User: The target is acylphosphatase, a bacterial protein, and the binder is a nanobody.
Target sequence: MTIQNHRLHAFVSGKVQGVFYRASTEEQAKRIGLNGWVRNLTDGRVELVAVGDEDKLKQLLDWCYKGPENASVKDIHAVWDNTSEIYDDFKQRETC
Starting nanobody: QVQLQESGGGLVQAGGSLRLSCAASGTISSTDTFGWYRQAPGKERELVAGILTGTLTKYADSVKGRFTISRDNAKNTVYLQMNSLKPEDTAVYYCAVSRIFSFNRIELWNYWGQGTQVTVSS

Folding the sequences together gives this model.
């Protein structure tokens, strides 16, 4: 029997690489209590997937729109859905 | 399906205030993004304000400090408080909802209301 969780899949544009965006996102997701991953994309964006409680996901997205001090977020494109995927941590992934 | 009904528009003198309301019915989630757009005669429709949460909002530069967007998830209603109105705020104001979060891409907004006229006289 598979329980579905809420999922947020987001792409972050702007000055978001080389400014600790991934590491800061990992820290925030863990503090909030969300699992998933974050990575750089070769086109300059940051991509993330977070799974967990809906209110916590909204909290993470709110943080992502601001980002760490040296980041300048221009736009976020994010899709909401549900998933049966199981994550037990939140980790940075290799650049794709 | 989502249906949107705007209210609160009208004629007001410069310096005055109006509060627009948008009641949403149908399938609405707290993860849906609400927005107010406006279109003045002869101009393109432009984002005035967008909201996902009370702290995740966006405003057009021309309205920052004067307009406030808010939402009541229990009522599926979004509001636009418009203070210090100027003649250039004259437009048809549209409520919109998107399933996808993105303030900057008008083509991603899925559902639109019929619009309400705001006219600011000098």
């Amino acid at each position: 029997m598979t329980i579905q969780n809420h999922r947020l899949h987001a792409f972050v544009s702007g000055k978001v690489q080389g400014v600790f965006y991934r590491a800061s996102t990992e820290e925030q997701a863990k503090r909030i209590g969300l699992n998933g991953w974050v990575r750089n994309l070769t086109d300059g964006r940051v991509e993330l997937v977070a799974v967990g409680d809906e209110d916590k996901l909204k909290q993470l997205l709110d943080w992502c729109y601001k980002g760490p001090e040296n980041a300048s977020v221009k736009d976020i494109h994010a899709v909401w859905d549900n998933t049966s995927e199981i994550y037990d941590d939140f980790k940075q992934r290799e650049t794709c | 399906q989502v249906q949107l009904q705007e209210s609160g528009g009208g004629l007001v003198q410069a310096g005055g205030s109006l509060r627009l309301s948008c009641a949403a019915s149908g399938t609405i989630s707290s993860t849906d993004t609400f927005g107010w757009y406006r279109q003045a005669p002869g101009k393109e429709r432009e984002l005035v304000a967008g909201i996902l949460t009370g702290t995740l909002t966006k405003y057009a530069d021309s309205v920052k400090g004067r307009f406030t967007i808010s939402r009541d998830n229990a009522k599926n209603t979004v509001y636009l408080q418009m203070n210090s109105l100027k003649p250039e705020d004259t437009a048809v104001y549209y409520c919109a909802v998107s399933r996808i979060f993105s303030f900057n891409r008008i083509e991603l907004w899925n559902y639109w209301g019929q619009g309400t006229q705001v006219t600011v006289s000098s």
No one has made or tested any of these binders; the structures and the binding effects are all computed. Counting residues straight along each chain, take position 56 in CDR2 first. If you can, please tell me: with the L56Y variant, is the binder predicted to become less sticky toward the target?

Advisor: Yes, much less sticky by the prediction, so L56 stays. In the starting design, the binder's L56 lies against L61, D62 and Y65 on a helix of the target. With Y56 the model no longer settles on a binding pose, so there are no new contacts to read. A likely reason is size: tyrosine is bulkier than leucine and carries a polar hydroxyl, which may not fit where a compact, greasy side chain did.

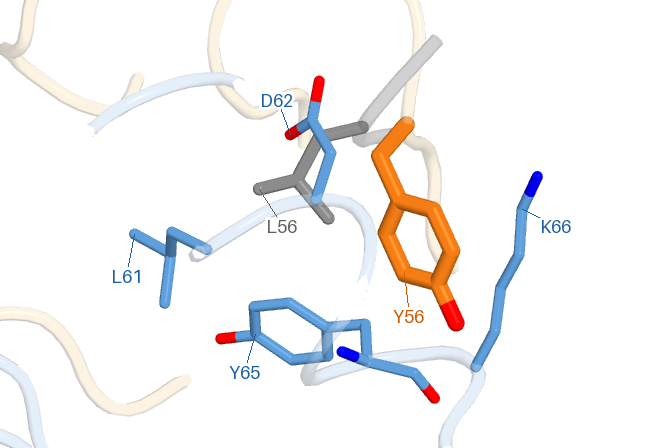
Close-up of L56Y beside the target's L61, D62, Y65 and K66, with the old side chain in gray, the new one in orange and the target's residues in blue. Dashes in these pictures mark polar contacts in a single prediction; some don't hold up in repeat predictions, and the text doesn't count them.

User: Now the start of CDR3. Would the R99W variant be a stronger or a weaker candidate for binding the target?

Advisor: Much weaker, the model predicts, and R99 is kept. The contacts don't really say why. The binder's R99 only grazes the target's W80, and W99 does the same. Elsewhere, the backbone of the binder's S30 gains an H-bond to the target's K58, while the binder's I100 loses its contact with V79. The edit does swap a positive charge for a large, neutral ring, which may disturb the loop itself more than its grip on the target.

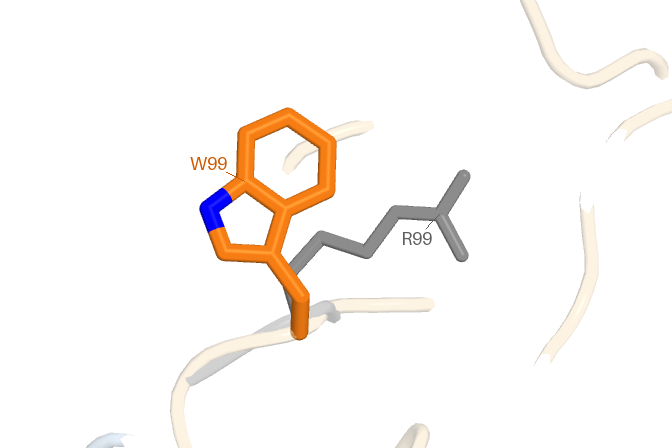
Close-up of R99W, where no target residue is close enough to be drawn.

User: Moving to CDR1, predict the consequence of T31V for target engagement.

Advisor: Probably much weaker engagement, so the best design so far keeps T31. This threonine sits against E54 and W80 of the target, and its backbone H-bonds to W80. With V31, the model finds no pose it trusts. Valine is close to threonine in size but has no hydroxyl, so the loss of that polar group is the natural suspect, even though the threonine side chain shows no H-bond to the target.

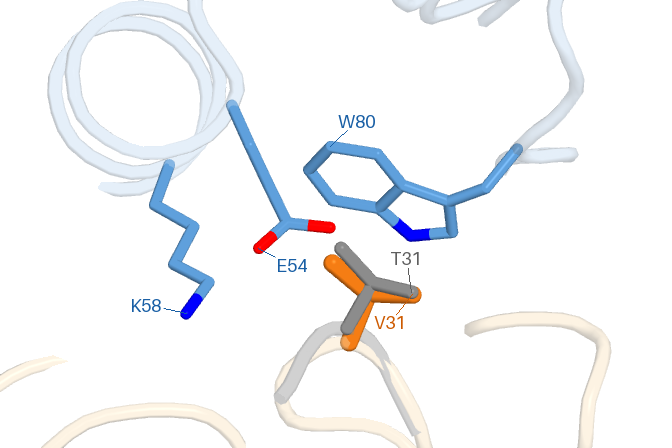
Close-up of T31V with the target's E54, K58 and W80.

User: Back in CDR3, does N104Y improve binding to the target?

Advisor: No, it is predicted to make binding much worse, and N104 remains. The asparagine side chain H-bonds to the backbone of the target's K74 and also to D75, which it touches closely as well. Y104 still rests against D75, but both H-bonds are gone. The tyrosine has a hydroxyl of its own, yet it doesn't replace them in the model, and losing that pair probably accounts for much of the drop.

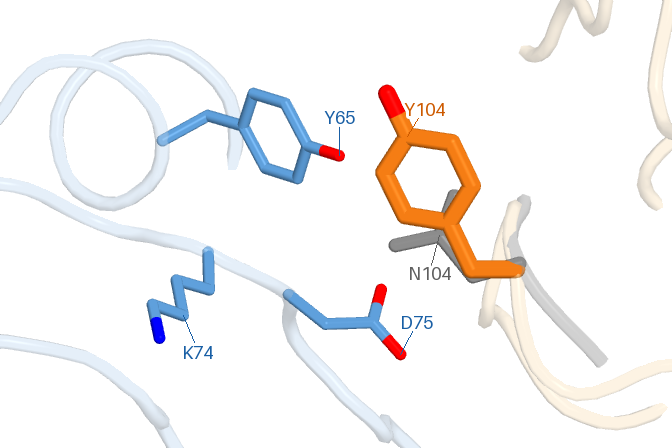
Close-up of N104Y with the target's Y65, K74 and D75.

User: What about the glycine in CDR2? If you can, please tell me: with the G54A variant, is the binder predicted to become less sticky toward the target?

Advisor: No, it is predicted to become stickier. A54 is carried forward, and every later edit is made on top of it. Neither G54 nor A54 has a lasting contact with the target, so the interface doesn't explain the gain. One possibility is that alanine, which is less flexible than glycine, helps hold CDR2 in a shape that suits binding.

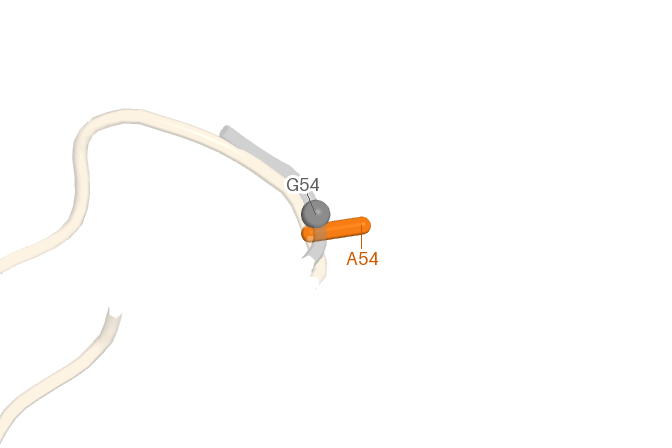
Close-up of G54A, where no target residue is close enough to be drawn.

User: With A54 in place, would the L52M variant be a stronger or a weaker candidate for binding the target?

Advisor: Weaker, by the prediction, so L52 stays. On paper the edit adds contact: L52 just brushes the target's L61 and W80, while M52 lies firmly against K58 and W80. More contact does not mean a better prediction here. Methionine is longer and floppier than leucine, and pinning it down may cost more than the extra touching returns.

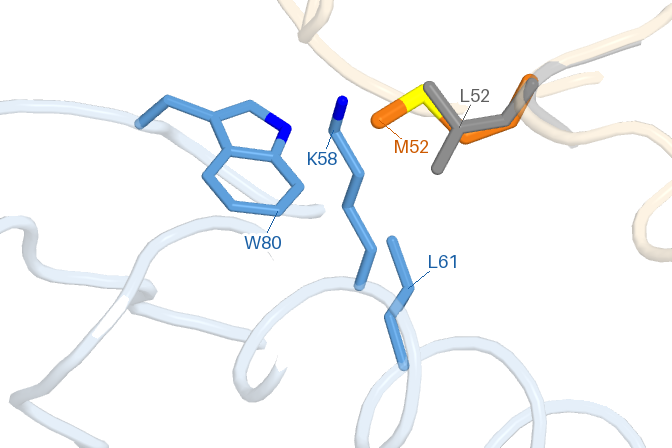
Close-up of L52M with the target's K58, L61 and W80.

User: Returning to position 31, predict the consequence of T31A for target engagement.

Advisor: Probably much weaker engagement; T31 is kept again. A31 still touches the target's W80, but the contact with E54 disappears, and so does the backbone H-bond to W80. The binder's I100, over in CDR3, also loses its contact with V79. Alanine is smaller than threonine and has no hydroxyl, so it plausibly leaves this spot underfilled as well as less polar.

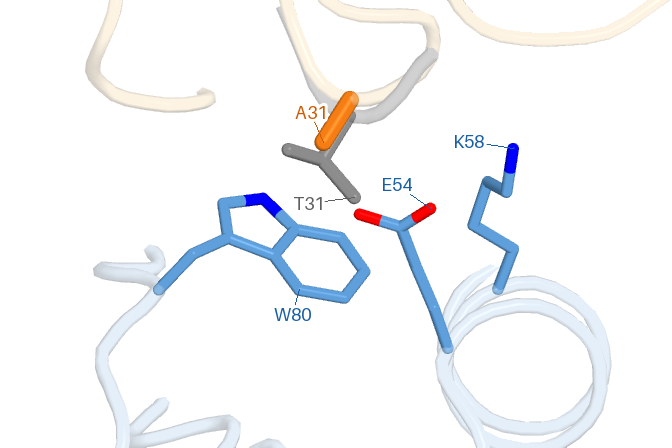
Close-up of T31A with the target's E54, K58 and W80.

User: Does F103L, in CDR3, improve binding to the target?

Advisor: No, the model expects much worse binding, so F103 stays. F103 rests against the target's Y65. L103 touches both Y65 and D75, and its backbone gains H-bonds to D75 and to the backbone of I76. Other binder residues shift too: S29 gains an H-bond to E54, T31 a contact with K58 and L52 one with W80, while L56 loses D62, I100 loses V79 and F101 loses L61. The tally looks fair, yet the prediction falls sharply. What leucine cannot supply is an aromatic ring to set against Y65, and that may be what counts.

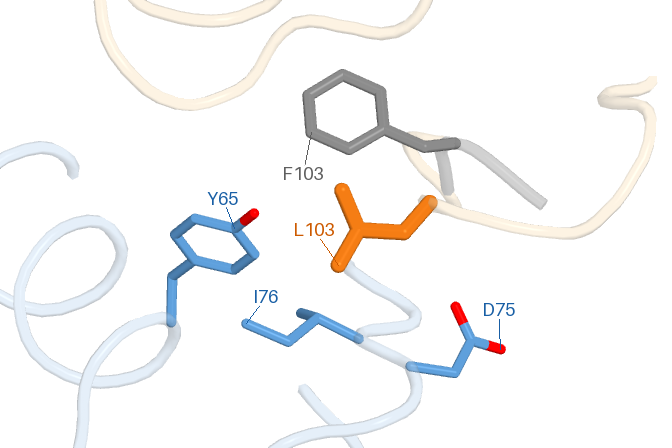
Close-up of F103L with the target's Y65, D75 and I76.

User: Serine keeps a hydroxyl at position 31. If you can, please tell me: with the T31S variant, is the binder predicted to become less sticky toward the target?

Advisor: Yes, less sticky by the prediction, though the drop is smaller than with V31 or A31. T31 remains. S31 keeps the backbone H-bond to the target's W80 and the contact with that ring, and it adds an H-bond to E54. In exchange, the neighbouring S30 loses its own H-bond to E54. Serine has the hydroxyl but lacks threonine's methyl group, so both parts of the threonine side chain seem to matter.

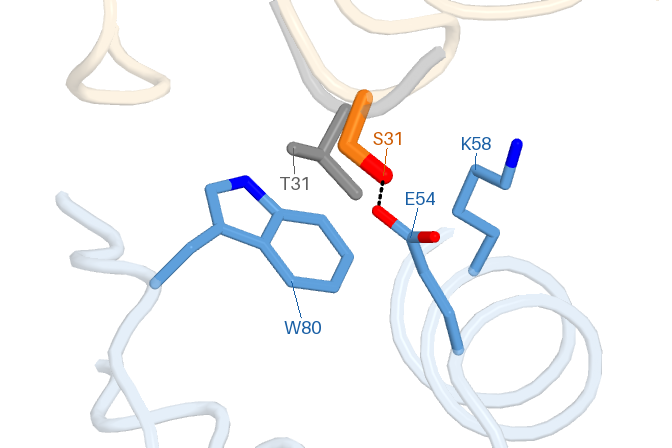
Close-up of T31S with the target's E54, K58 and W80.

User: Back to position 52. Would the L52V variant be a stronger or a weaker candidate for binding the target?

Advisor: Much weaker, according to the model, and L52 is retained. Leucine's light touch on the target's L61 and W80 is replaced by nothing readable, because the model can't place this variant with any certainty. Valine is as greasy as this spot could ask for, but it is shorter than leucine. Since the longer methionine is also predicted to be worse, shape seems to matter here more than greasiness alone.

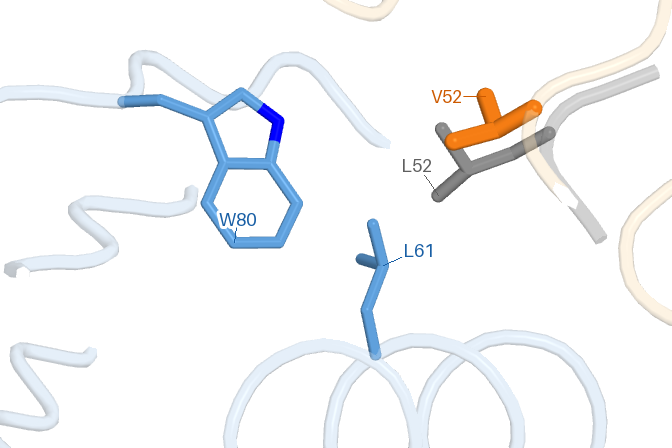
Close-up of L52V with the target's L61 and W80.

User: Next, position 101 in CDR3. Predict the consequence of F101D for target engagement.

Advisor: Probably much weaker engagement, so F101 stays. In the best design so far, this phenylalanine nestles among L61, Y65, I76 and A78 of the target, and its backbone H-bonds with the backbone of A78. With D101 the model gives no dependable pose. Those neighbours are mostly greasy, so a small, negatively charged side chain is likely a poor substitute for a large, apolar ring.

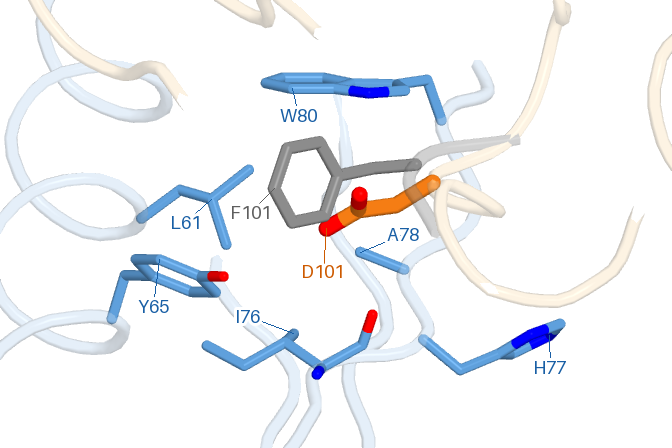
Close-up of F101D, the variant laid onto the earlier design's pose, with the target's L61, Y65, I76, H77, A78 and W80.

User: And one residue along, does S102N improve binding to the target?

Advisor: Yes, it is predicted to. N102 is carried forward, so the best design so far now holds both A54 and N102. S102 only skims the target's D75, I76 and H77, whereas N102 forms an H-bond to D75. The binder's I100 loses its contact with V79, but the variant still comes out ahead. Asparagine's longer, polar side chain probably reaches an acidic neighbour that serine leaves unused.

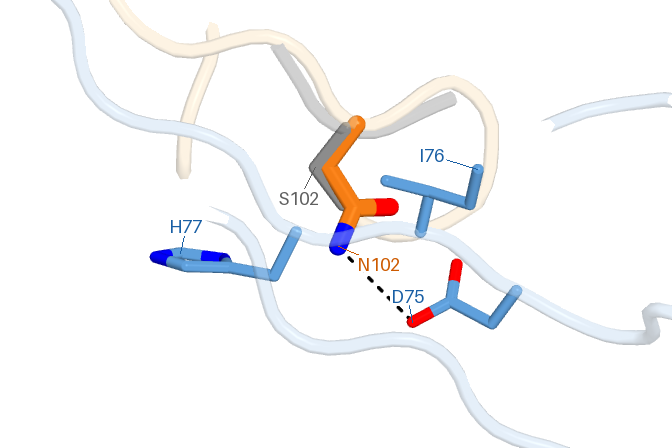
Close-up of S102N with the target's D75, I76 and H77.

User: Over in CDR1 again. If you can, please tell me: with the S29F variant, is the binder predicted to become less sticky toward the target?

Advisor: No, about equally sticky by the prediction, and the edit is not carried forward. S29 has only a fleeting contact with the target's E54, and F29 has no steady one at all. The backbone of the binder's S30 picks up an H-bond to K58, with no visible benefit overall. A side chain that does so little at the interface can probably change without much effect, even to something far larger.

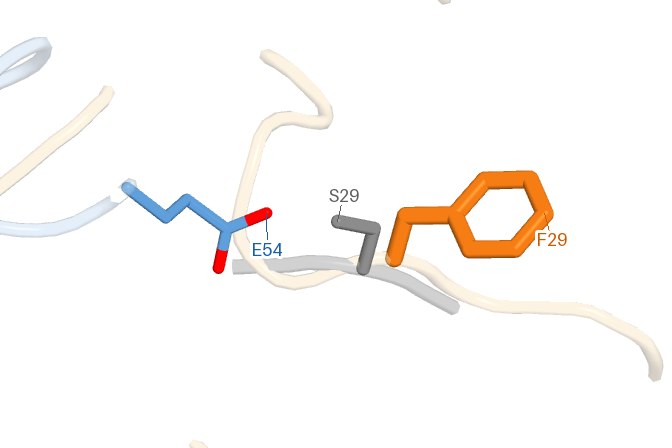
Close-up of S29F with the target's E54.

User: Near the end of CDR3, would the R105W variant be a stronger or a weaker candidate for binding the target?

Advisor: Much weaker, the model suggests, so R105 is kept. R105 has only a slight contact with the target's H77, and the variant has no reliable pose to compare with it. So little contact can't explain so large a loss. As at position 99, a charged arginine gives way to a bulky, neutral ring, and the harm may lie in how the loop holds together.

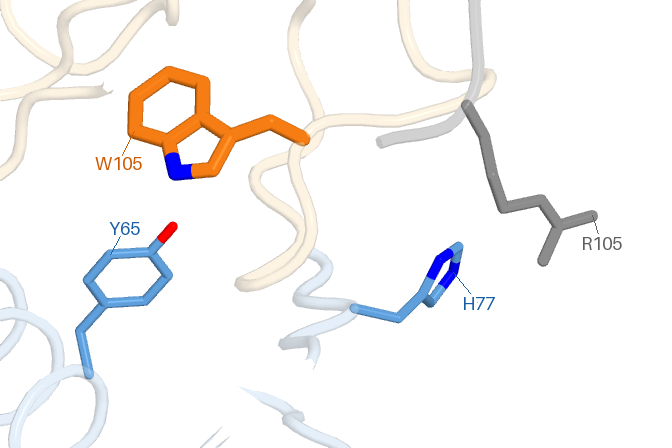
Close-up of R105W, the variant laid onto the earlier design's pose, with the target's Y65 and H77.

User: Tyrosine is the closest relative of phenylalanine. Predict the consequence of F101Y for target engagement.

Advisor: Probably much weaker engagement, and F101 stays. Y101 still sits against the target's L61, Y65 and A78 and keeps the backbone H-bond with A78, but it loses I76. Other binder residues suffer as well: T31 loses its backbone H-bond to W80, and N102 its H-bond to D75. S30 swaps its H-bond to K58 for one made by its backbone. The added hydroxyl is the only chemical change, and a polar group is probably unwelcome in this largely greasy spot.

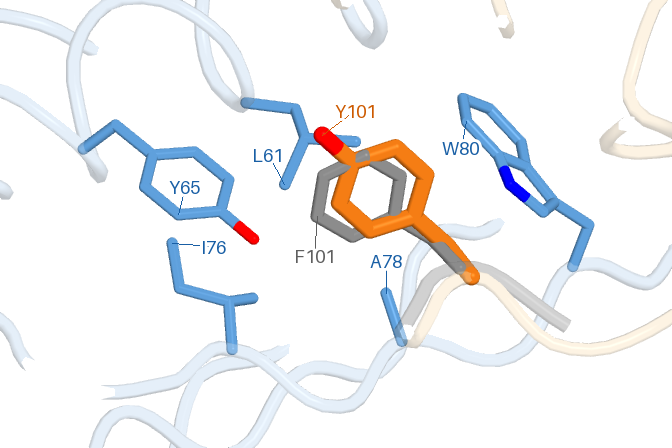
Close-up of F101Y with the target's L61, Y65, I76, A78 and W80.

User: Does F101E improve binding to the target?

Advisor: No, it is predicted to make binding much worse, so F101 holds its place. Here the binder moves to a different part of the target. The E101 side chain forms a salt bridge with the target's R22 and H-bonds to the backbone of F20, Y21, R22 and A23. It also lies against F20 and R22, and its backbone H-bonds to Q92. Acylphosphatases use a loop with a conserved arginine to hold the phosphate of their substrates, so a negative charge may well be drawn there. That swaps the original site for one the model rates far lower.

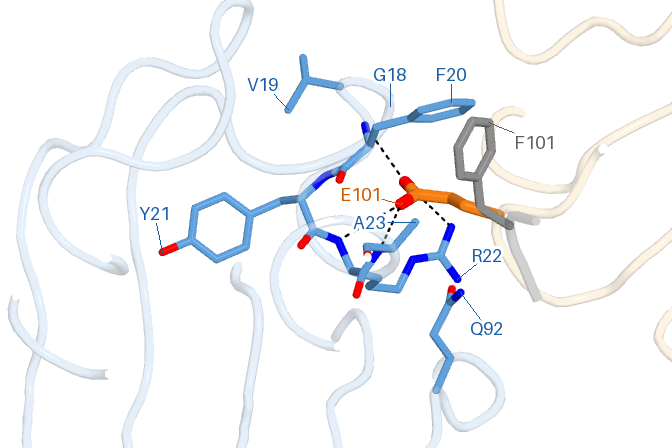
Close-up of F101E, the old binder laid onto the new pose, with the target's G18, V19, F20, Y21, R22, A23 and Q92.

User: Now F103Y. If you can, please tell me: with this variant, is the binder predicted to become less sticky toward the target?

Advisor: Yes, less sticky by the prediction, though the loss is smaller than with L103. F103 is kept. Both F103 and Y103 rest against the target's Y65, so the listed contacts don't show the cause. The extra hydroxyl may simply be awkward to accommodate, while the ring that remains could explain why tyrosine fares better than leucine.

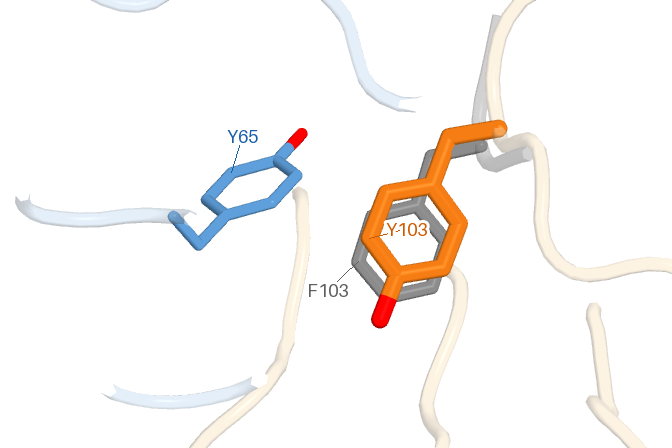
Close-up of F103Y with the target's Y65.

User: Which design is the best overall, then?

Advisor: The one carrying G54A + S102N, which is predicted to be far better than the starting design. Each edit was an improvement when it was added, and the model is confident of the final interface.
Final nanobody: QVQLQESGGGLVQAGGSLRLSCAASGTISSTDTFGWYRQAPGKERELVAGILTATLTKYADSVKGRFTISRDNAKNTVYLQMNSLKPEDTAVYYCAVSRIFNFNRIELWNYWGQGTQVTVSS

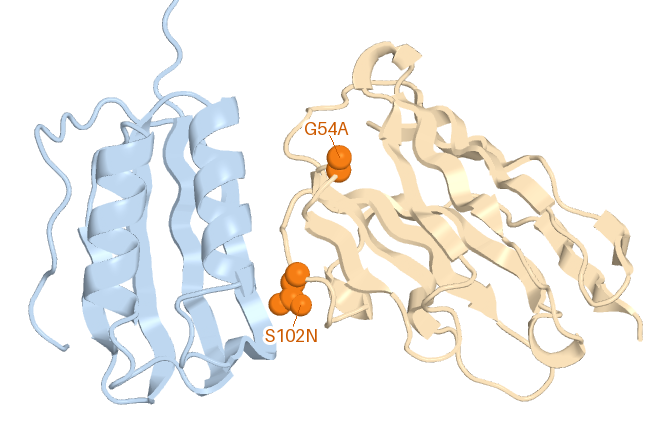
The whole final complex, with the target in pale blue, the binder in pale orange and the side chains that differ from the start as orange spheres.

User: What does this target want from a binder at this site?

Advisor: The predictions favor a CDR3 that lies along the target's strand from K74 to W80, while CDR1 and CDR2 cover the helix residues E54, K58, L61, D62 and Y65.

The clearest demand is at F101, which fills the greasy spot between helix and strand. It should stay a phenylalanine: aspartate, glutamate and even tyrosine are all predicted to be much worse. F103 also needs an aromatic ring against the target's Y65, with phenylalanine favored over tyrosine and leucine far behind.

Around the target's D75, short polar side chains do well. N102 and N104 both H-bond to it, and N104 also holds the backbone of K74. Trading N104 for a tyrosine gives up its H-bonds.

On the helix side, T31 seems to need both its hydroxyl and its methyl group, since serine, alanine and valine all lose ground. Leucine is the best choice tried at 52 and 56, where other sizes and shapes cost predicted binding. S30, T53, T55 and I100 also touch the target, but no edit tests them.

Some advice rests on outcomes the contacts can't explain. Alanine is favored over glycine at 54, perhaps by steadying the loop. R99 and R105 are best not replaced with tryptophan, although neither arginine touches the target much. Position 29 appears tolerant, at least of phenylalanine.

Above all, avoid putting a negative charge at 101, and don't judge a variant by how many contacts it gains: M52 and L103 both gain some and are still predicted to bind less well.